# Side-chain replacements in a minibinder against a Pontibacter DUF2019 protein

The target is a DUF2019 domain-containing protein from an unclassified Pontibacter.

Target sequence: MEKDLIEEYKSLAATCARTDYSDKASVKNHNKAVGRMSKIVEKIATGQTPEKTAQFIDLLNIPEHKTSLWAAIHILEKLSVNKENEQKALSVINLAAQGDSADALGYQYWLKNWKQNQK

Starting binder: SKEIKKIVEKIKKKIKNVVEIAEDIEFNEPPNFGRPQQIFSLLRVVKELEKELDVLARKSKNKDIALQIDIKELKRILKEVEKELEKLL

In silico complex, binder last:
Amino acid sequence: MEKDLIEEYKSLAATCARTDYSDKASVKNHNKAVGRMSKIVEKIATGQTPEKTAQFIDLLNIPEHKTSLWAAIHILEKLSVNKENEQKALSVINLAAQGDSADALGYQYWLKNWKQNQK
Amino acid sequence: SKEIKKIVEKIKKKIKNVVEIAEDIEFNEPPNFGRPQQIFSLLRVVKELEKELDVLARKSKNKDIALQIDIKELKRILKEVEKELEKLL
Repeated sequence: MEKDLIEEYKSLAATCARTDYSDKASVKNHNKAVGRMSKIVEKIATGQTPEKTAQFIDLLNIPEHKTSLWAAIHILEKLSVNKENEQKALSVINLAAQGDSADALGYQYWLKNWKQNQK
Repeated sequence: SKEIKKIVEKIKKKIKNVVEIAEDIEFNEPPNFGRPQQIFSLLRVVKELEKELDVLARKSKNKDIALQIDIKELKRILKEVEKELEKLL
């Protein structure tokens, strides 16, 4: 039975949310999960129906485990979407980039690089 | 003092892990956009460990010179890790 790529992506985001940066095995598991998330997005970008792409974009509405933030970044980096969805993804990231937490600083760095590479 | 010493040993283990994770980031870069986020997450752990060591140093003041030396050395290591992580940004 083939697993649903969208449900797998959400499960991998949950794995990343449990990362303990004082535990080497936990960080290795995080890196493995991120690699698989990236491959899922590549499969959606190259071989999936518009329905699957729409299901992925709907992840922008799921704040749990930072799923919406992972999805926003992958939408902007790897998918072709209309302006409305592009702006929605950016708004998710911009909101999370406020403040000085580790996550916020990471998103600030991402936004800086993304703006510099805009065409 | 005995309890404080056990906590310091747990912190030593966490510091060893943090050093190894920082080395992995430097030499085996994660395969995606998340490198700055991982660096900042690790820096947060470093800073929390520094704060824990400050508390333990205060609690053991004038009671255990060997423990004070250990805490000072652990703080020095954490500062070096902090500097190395900032270079990777």

All structures and binding effects described here come from prediction rather than measurement.

## Glu20 to Asp and Leu42 to Met

In the binder's first helix, Glu20 forms a salt bridge with target Lys24; in its second, Leu42 packs against target Tyr21. According to the prediction, replacing them with Asp and Met makes the binder worse at holding the target, so the starting design remains the baseline.

Both new residues keep those contacts, but binder Gln37 and Gln38 lose hydrogen bonds to target Asp103 and Tyr21. Even conservative replacements may disturb their neighbors.

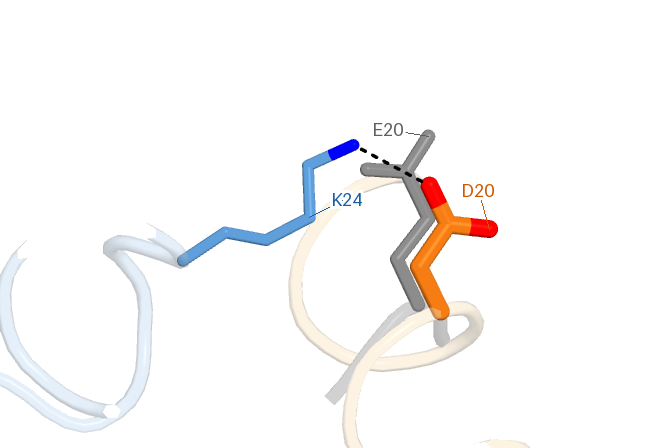
Glu20 to Asp beside target Lys24, with the old side chain in gray, the new one in orange and target residues in blue. The close-ups each come from a single predicted structure, whose polar contacts are dashed; the text goes by what most predictions agree on, which may be fewer bonds.

## Asn17 to Val

Asn17, in the first helix, hydrogen-bonds to the backbone of target Ser22. In the presence of Val, predicted binding appears greatly diminished, and the baseline stays.

No reliable bound structure emerges. Valine's side chain cannot form hydrogen bonds, which plausibly makes it a poor neighbor for the target's backbone.

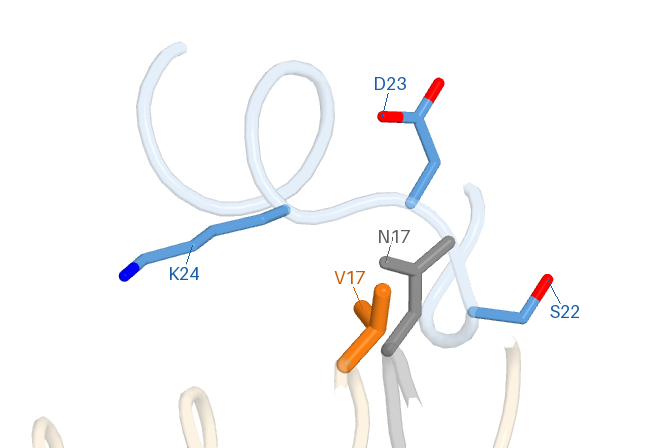
Asn17 to Val, with target Ser22, Asp23 and Lys24.

## Val18 to Ile and Gln38 to Thr

Val18 in the first helix grazes target Tyr21 and Ser22, while Gln38 in the second hydrogen-bonds to target Tyr21 and Asn31. With Ile and Thr in place, the modelled binder appears to underperform the baseline, and both are dropped.

Ile18 remains peripheral. Thr38 packs against Tyr21 without those hydrogen bonds, perhaps because it is too short, though its effect cannot be separated from that of Ile18.

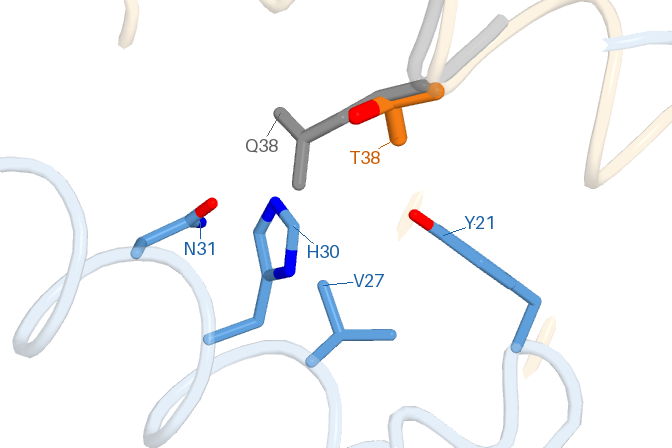
Gln38 to Thr, with target Tyr21, Val27, His30 and Asn31.

## Ile21 to Leu and Asn32 to Arg

Ile21 in the first helix packs against target Lys24 and Val27, and loop residue Asn32 against target Val34. According to the prediction, Leu and Arg together make the binder much worse at holding the target. Neither is kept.

The binder shifts: Leu21 meets target Val27 and His30, Arg32 hydrogen-bonds to target Asn117, and several second-helix contacts disappear. The new bond may come at the cost of the overall fit.

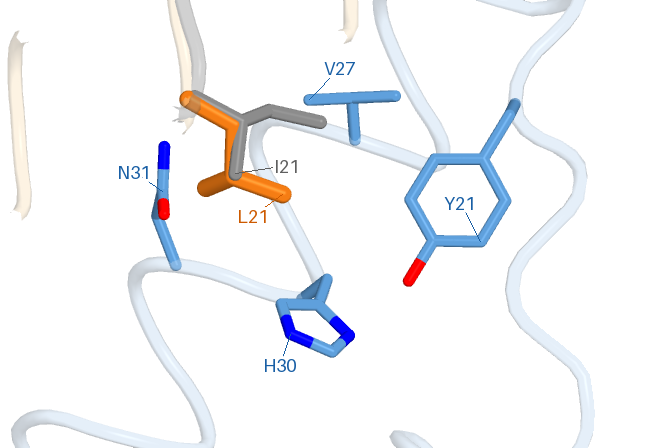
Ile21 to Leu, with the old binder laid onto the new pose, near target Tyr21, Val27, His30 and Asn31.

## Gly34 to Asn

Gly34, early in the second helix, has no stable contact with the target. In the presence of Asn, computed binding appears enhanced, and this variant becomes the baseline.

Asn34 hydrogen-bonds to target His30 and packs against target Trp70. The amide apparently fills unused space with a suitable polar group, outweighing the loss of binder Gln37's bond to target Asp103.

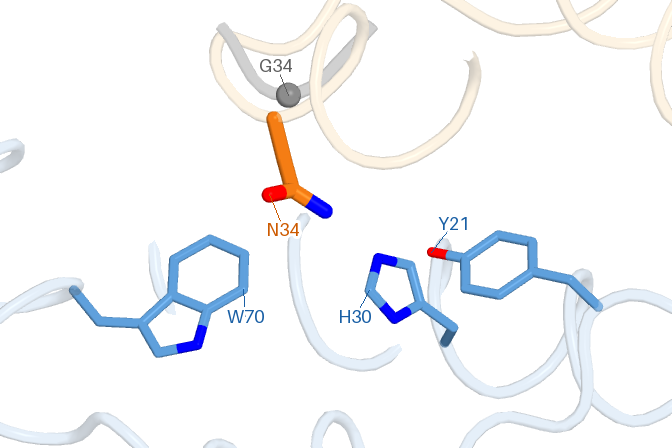
Gly34 to Asn, with target Tyr21, His30 and Trp70.

## Glu20 to Ala and Leu42 to Ile

Glu20 still pairs with target Lys24, and Leu42 rests on target Tyr21. With Ala and Ile in place, the binder is predicted to underperform the baseline, which stands.

Both retain their packing, but uncharged Ala20 cannot make the salt bridge. That is a plausible cost, although Ile42 may also contribute.

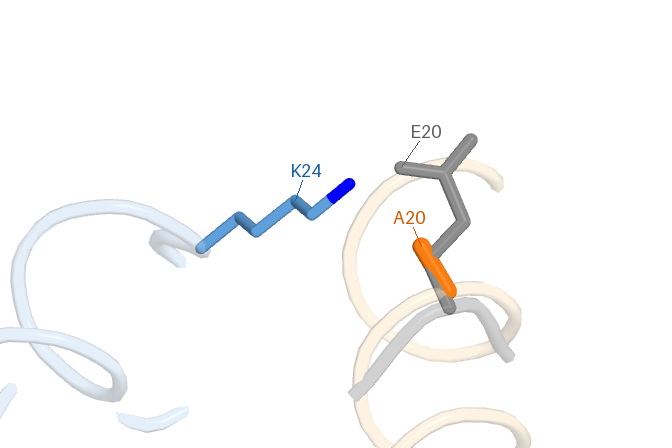
Glu20 to Ala, with target Lys24.

## Phe33 to Met and Pro36 to Ile

Near the start of the second helix, Phe33 touches target Ile73 and Pro36 touches target Tyr109. According to the prediction, Met and Ile make the binder better at holding the target. Both enter the baseline.

On the target, Met33 reaches Ile73, Tyr107 and Trp110, while Ile36 covers Gly106, Tyr109 and Trp110. Binder Asn34 leaves target Trp70 but gains a hydrogen bond to target Asn31. Broader hydrophobic coverage of the aromatic patch probably explains the pair's advantage.

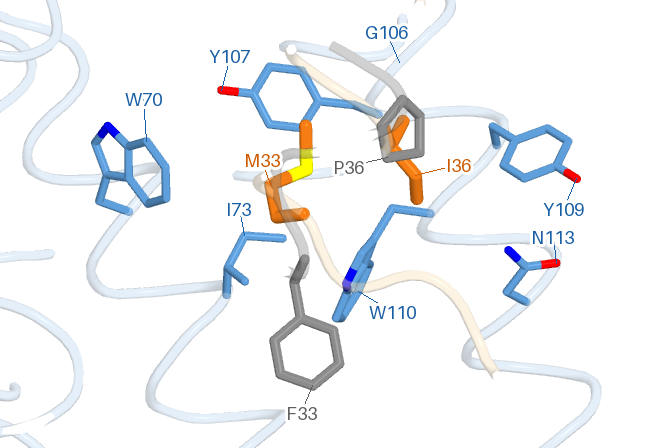
Phe33 to Met and Pro36 to Ile, with target Trp70, Ile73, Gly106, Tyr107, Tyr109, Trp110 and Asn113.

## Ile21 to Leu

Binder Ile21, lying against target Lys24 and Val27, now changes alone. In the presence of Leu, predicted binding appears essentially unaffected, so the baseline keeps Ile.

Leucine, equally large and hydrophobic, makes the same contacts. This points to Arg32 as the likelier problem in the earlier pair, although the baseline has since changed.

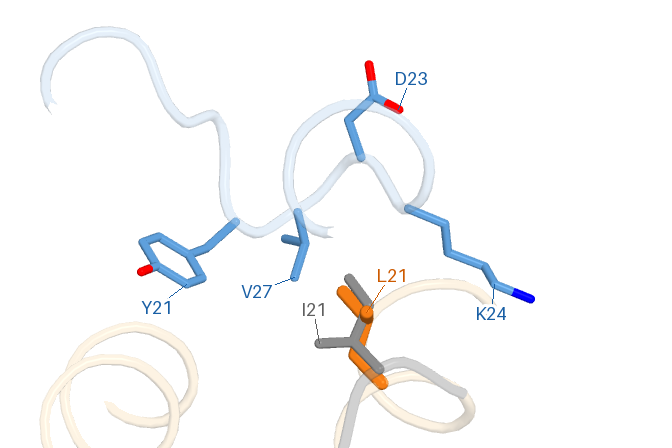
Ile21 to Leu, with target Tyr21, Asp23, Lys24 and Val27.

## Pro30 to Gly and Phe40 to Met

Loop residue Pro30 brushes target Asn117, and Phe40 in the second helix packs against target Leu105, Gly106 and Tyr109. With Gly and Met in place, the modelled binder falls far short of the baseline, and both are discarded.

Gly30 makes no lasting contact, and Met40 touches only target Ala102. Losing a flat ring that can lie over glycine may be costly, as may loosening the loop.

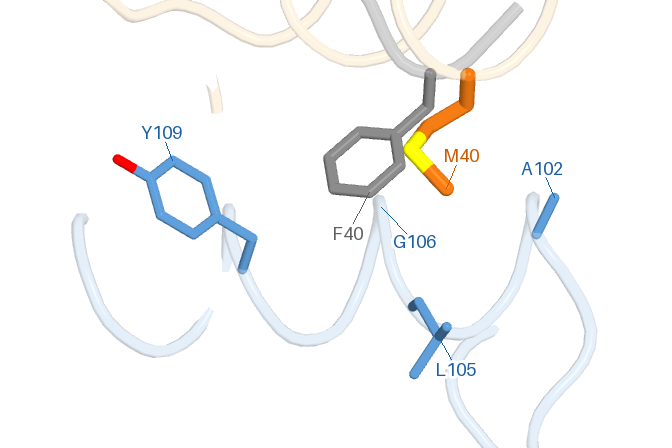
Phe40 to Met, with target Ala102, Leu105, Gly106 and Tyr109.

## Val18 to Ile and Gln38 to Glu

Val18 still skims target Tyr21 and Ser22, while Gln38 now only packs against Tyr21. According to the prediction, Ile and Glu make the binder no better or worse at holding the target. The baseline is unchanged.

Ile18 packs against Ser22, and Glu38 preserves the Tyr21 contact. Since Ile18 is tolerated here, Thr38 becomes the likelier cause of the earlier decline, albeit on a different baseline.

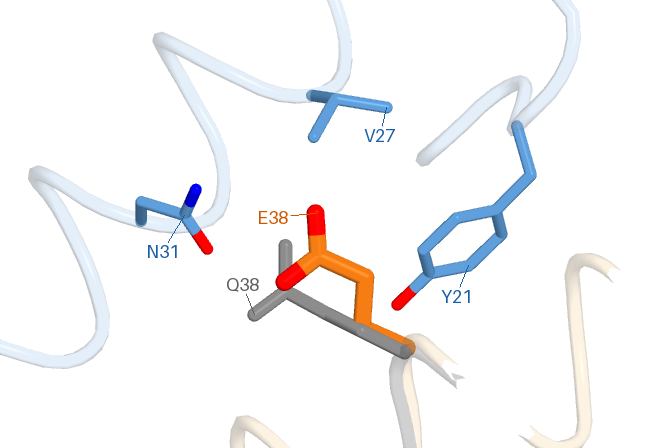
Gln38 to Glu, with target Tyr21, Val27 and Asn31.

## Ile21 to Ala

Binder Ile21 spans target Lys24 and Val27. In the presence of Ala, computed binding appears sharply diminished, so Ile stays.

Ala21 reaches only Val27. Given that leucine is tolerated, the position seems to need enough hydrophobic bulk to cover the lysine's hydrocarbon chain too.

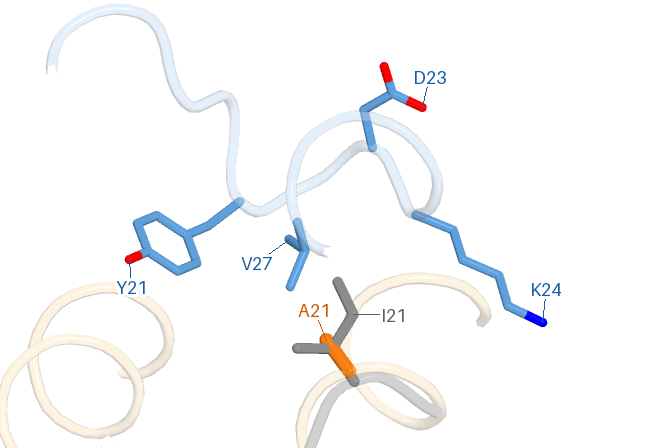
Ile21 to Ala, with target Tyr21, Asp23, Lys24 and Val27.

## Phe40 to Leu and Arg44 to Ser

Phe40 lies over target Leu105, Gly106 and Tyr109; a helical turn away, Arg44 touches target Ala102. With Leu and Ser in place, the binder is expected to underperform the baseline by a wide margin. Neither is retained.

Leu40 contacts Ala102 and Leu105, and Ser44 loses touch with the target. Like methionine, leucine misses Gly106 and Tyr109, suggesting that the ring matters, though neither replacement is tested alone.

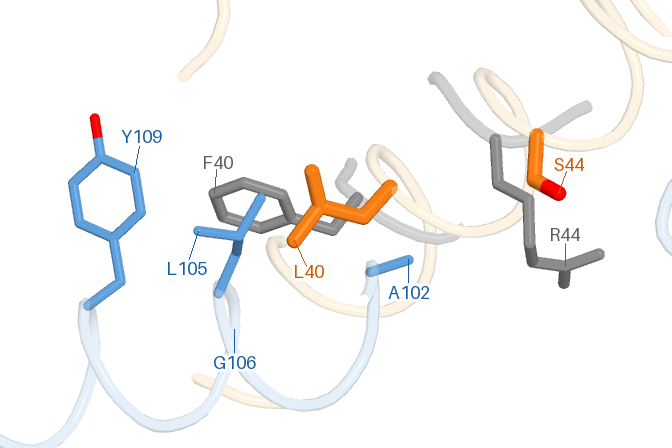
Phe40 to Leu and Arg44 to Ser, with target Ala102, Leu105, Gly106 and Tyr109.

## Asn17 to Ser and Ile21 to Leu

Asn17 bonds to the backbone of target Ser22 and touches target Lys24, while Ile21 packs against Lys24 and target Val27. According to the prediction, Ser and Leu make the binder better at holding the target, and both join the baseline.

Ser17 nestles against target Asp23 and Lys24, hydrogen-bonding to the latter's backbone. Leu21 keeps isoleucine's contacts and was neutral alone, so the gain probably comes from serine, which is small and, unlike valine, polar.

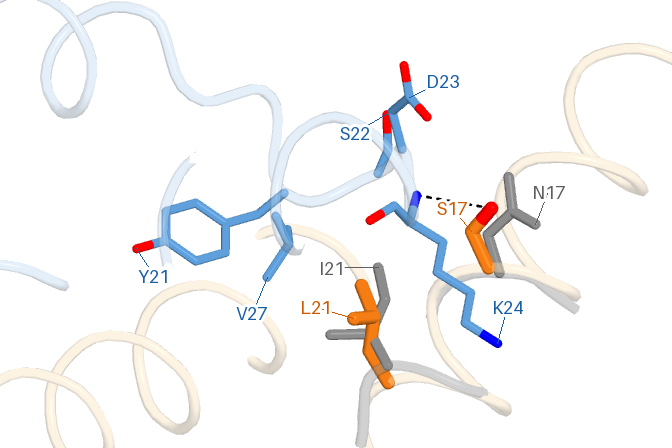
Ile21 to Leu and Asn17 to Ser, with target Tyr21, Ser22, Asp23, Lys24 and Val27.

## Leu89 to Ala

Leu89, the binder's terminal residue, packs against target Tyr109 and hydrogen-bonds to it through the binder's backbone. In the presence of Ala, predicted binding appears diminished, so Leu remains.

Ala89 hardly reaches Tyr109, and the hydrogen bond disappears too. The larger side chain probably holds the chain end against the ring.

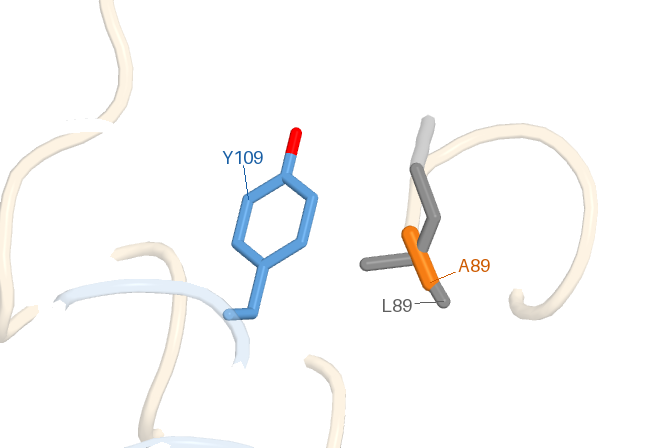
Leu89 to Ala, with target Tyr109.

## Met33 to Phe and Lys87 to Gly

Met33 packs against target Ile73, Gly106, Tyr107 and Trp110, whereas Lys87 in the third helix has no persistent target contact. With Phe and Gly in place, the modelled binder appears to match the baseline, which is retained.

Phe33 covers a similar patch, trading Gly106 for target Trp70, and Gly87 stays clear. Either large hydrophobic residue seems acceptable at 33, hinting that Ile36 supplied much of the earlier gain.

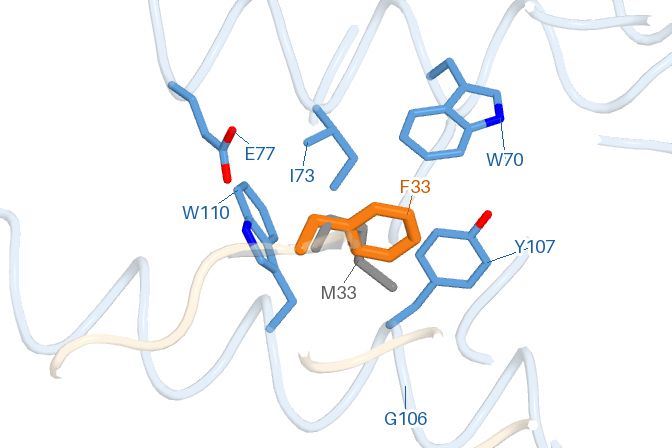
Met33 to Phe, with target Trp70, Ile73, Glu77, Gly106, Tyr107 and Trp110.

## Val18 to Trp and Val45 to Tyr

Val18 sits at the fringe of target Tyr21 and Ser22, and Val45 in the second helix packs against both. According to the prediction, Trp and Tyr make the binder far worse at holding the target. The baseline stays.

The complex cannot be modelled with confidence. One or both bulky rings may crowd this target loop or disrupt the binder's own packing.

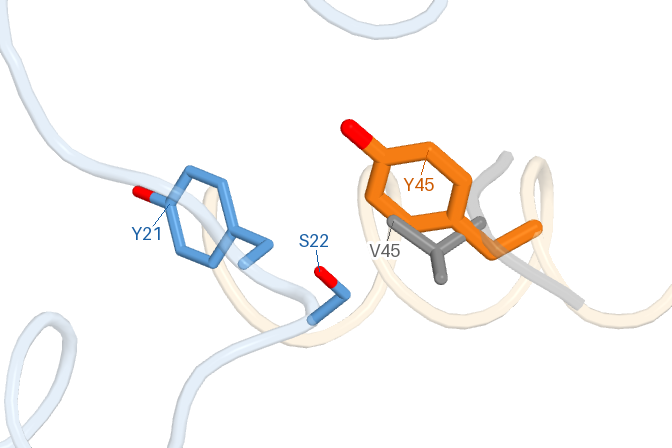
Val45 to Tyr, with target Tyr21 and Ser22.

## Asn34 to Ser and Gln37 to Ser

Binder Asn34 hydrogen-bonds to target His30 and Asn31 and touches target Val34, while Gln37 grazes target Asp103, Gly106 and Tyr107. In the presence of both serines, computed binding appears greatly diminished, and neither is kept.

No dependable bound arrangement results. Serine may be too short to reproduce asparagine's bonds, but the starting design docks with glycine there, so that loss cannot fully explain the outcome.

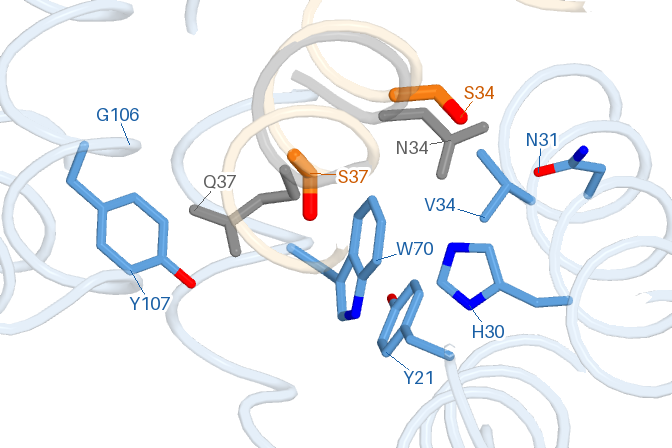
Asn34 to Ser and Gln37 to Ser, with target Tyr21, His30, Asn31, Val34, Trp70, Gly106 and Tyr107.

## The resulting design

The best design carries Asn17 to Ser, Ile21 to Leu, Phe33 to Met, Gly34 to Asn and Pro36 to Ile. It is predicted to bind far better than the start, with a confidently modelled interface.

Final binder: SKEIKKIVEKIKKKIKSVVELAEDIEFNEPPNMNRIQQIFSLLRVVKELEKELDVLARKSKNKDIALQIDIKELKRILKEVEKELEKLL

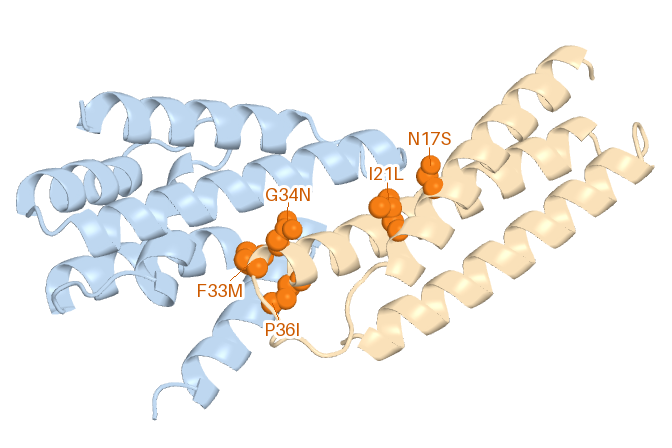
The final complex, with the target in pale blue, the binder in pale orange and side chains that differ from the start as orange spheres.

## What the predictions favor

Over the target's hydrophobic patch around Ile73 and Leu105 through Trp110, the predictions favor Met or Phe at binder position 33, Ile at 36, Phe at 40 and Leu at 89. Beside this patch, binder Asn34 supplies hydrogen bonds to target His30 and Asn31.

Along target Tyr21 through Val27, they favor a small polar Ser at binder position 17 and Ile or Leu at 21. Paired replacements, which are less conclusive, support keeping Glu20 opposite target Lys24, with Gln or Glu at 38, Leu42 and Val45 around target Tyr21.

They disfavor Val at binder position 17 and Ala at 21 or 89. Combinations that remove the Phe40 ring, put Arg at 32, shorten both 34 and 37, or place large aromatics at 18 and 45 are also best avoided.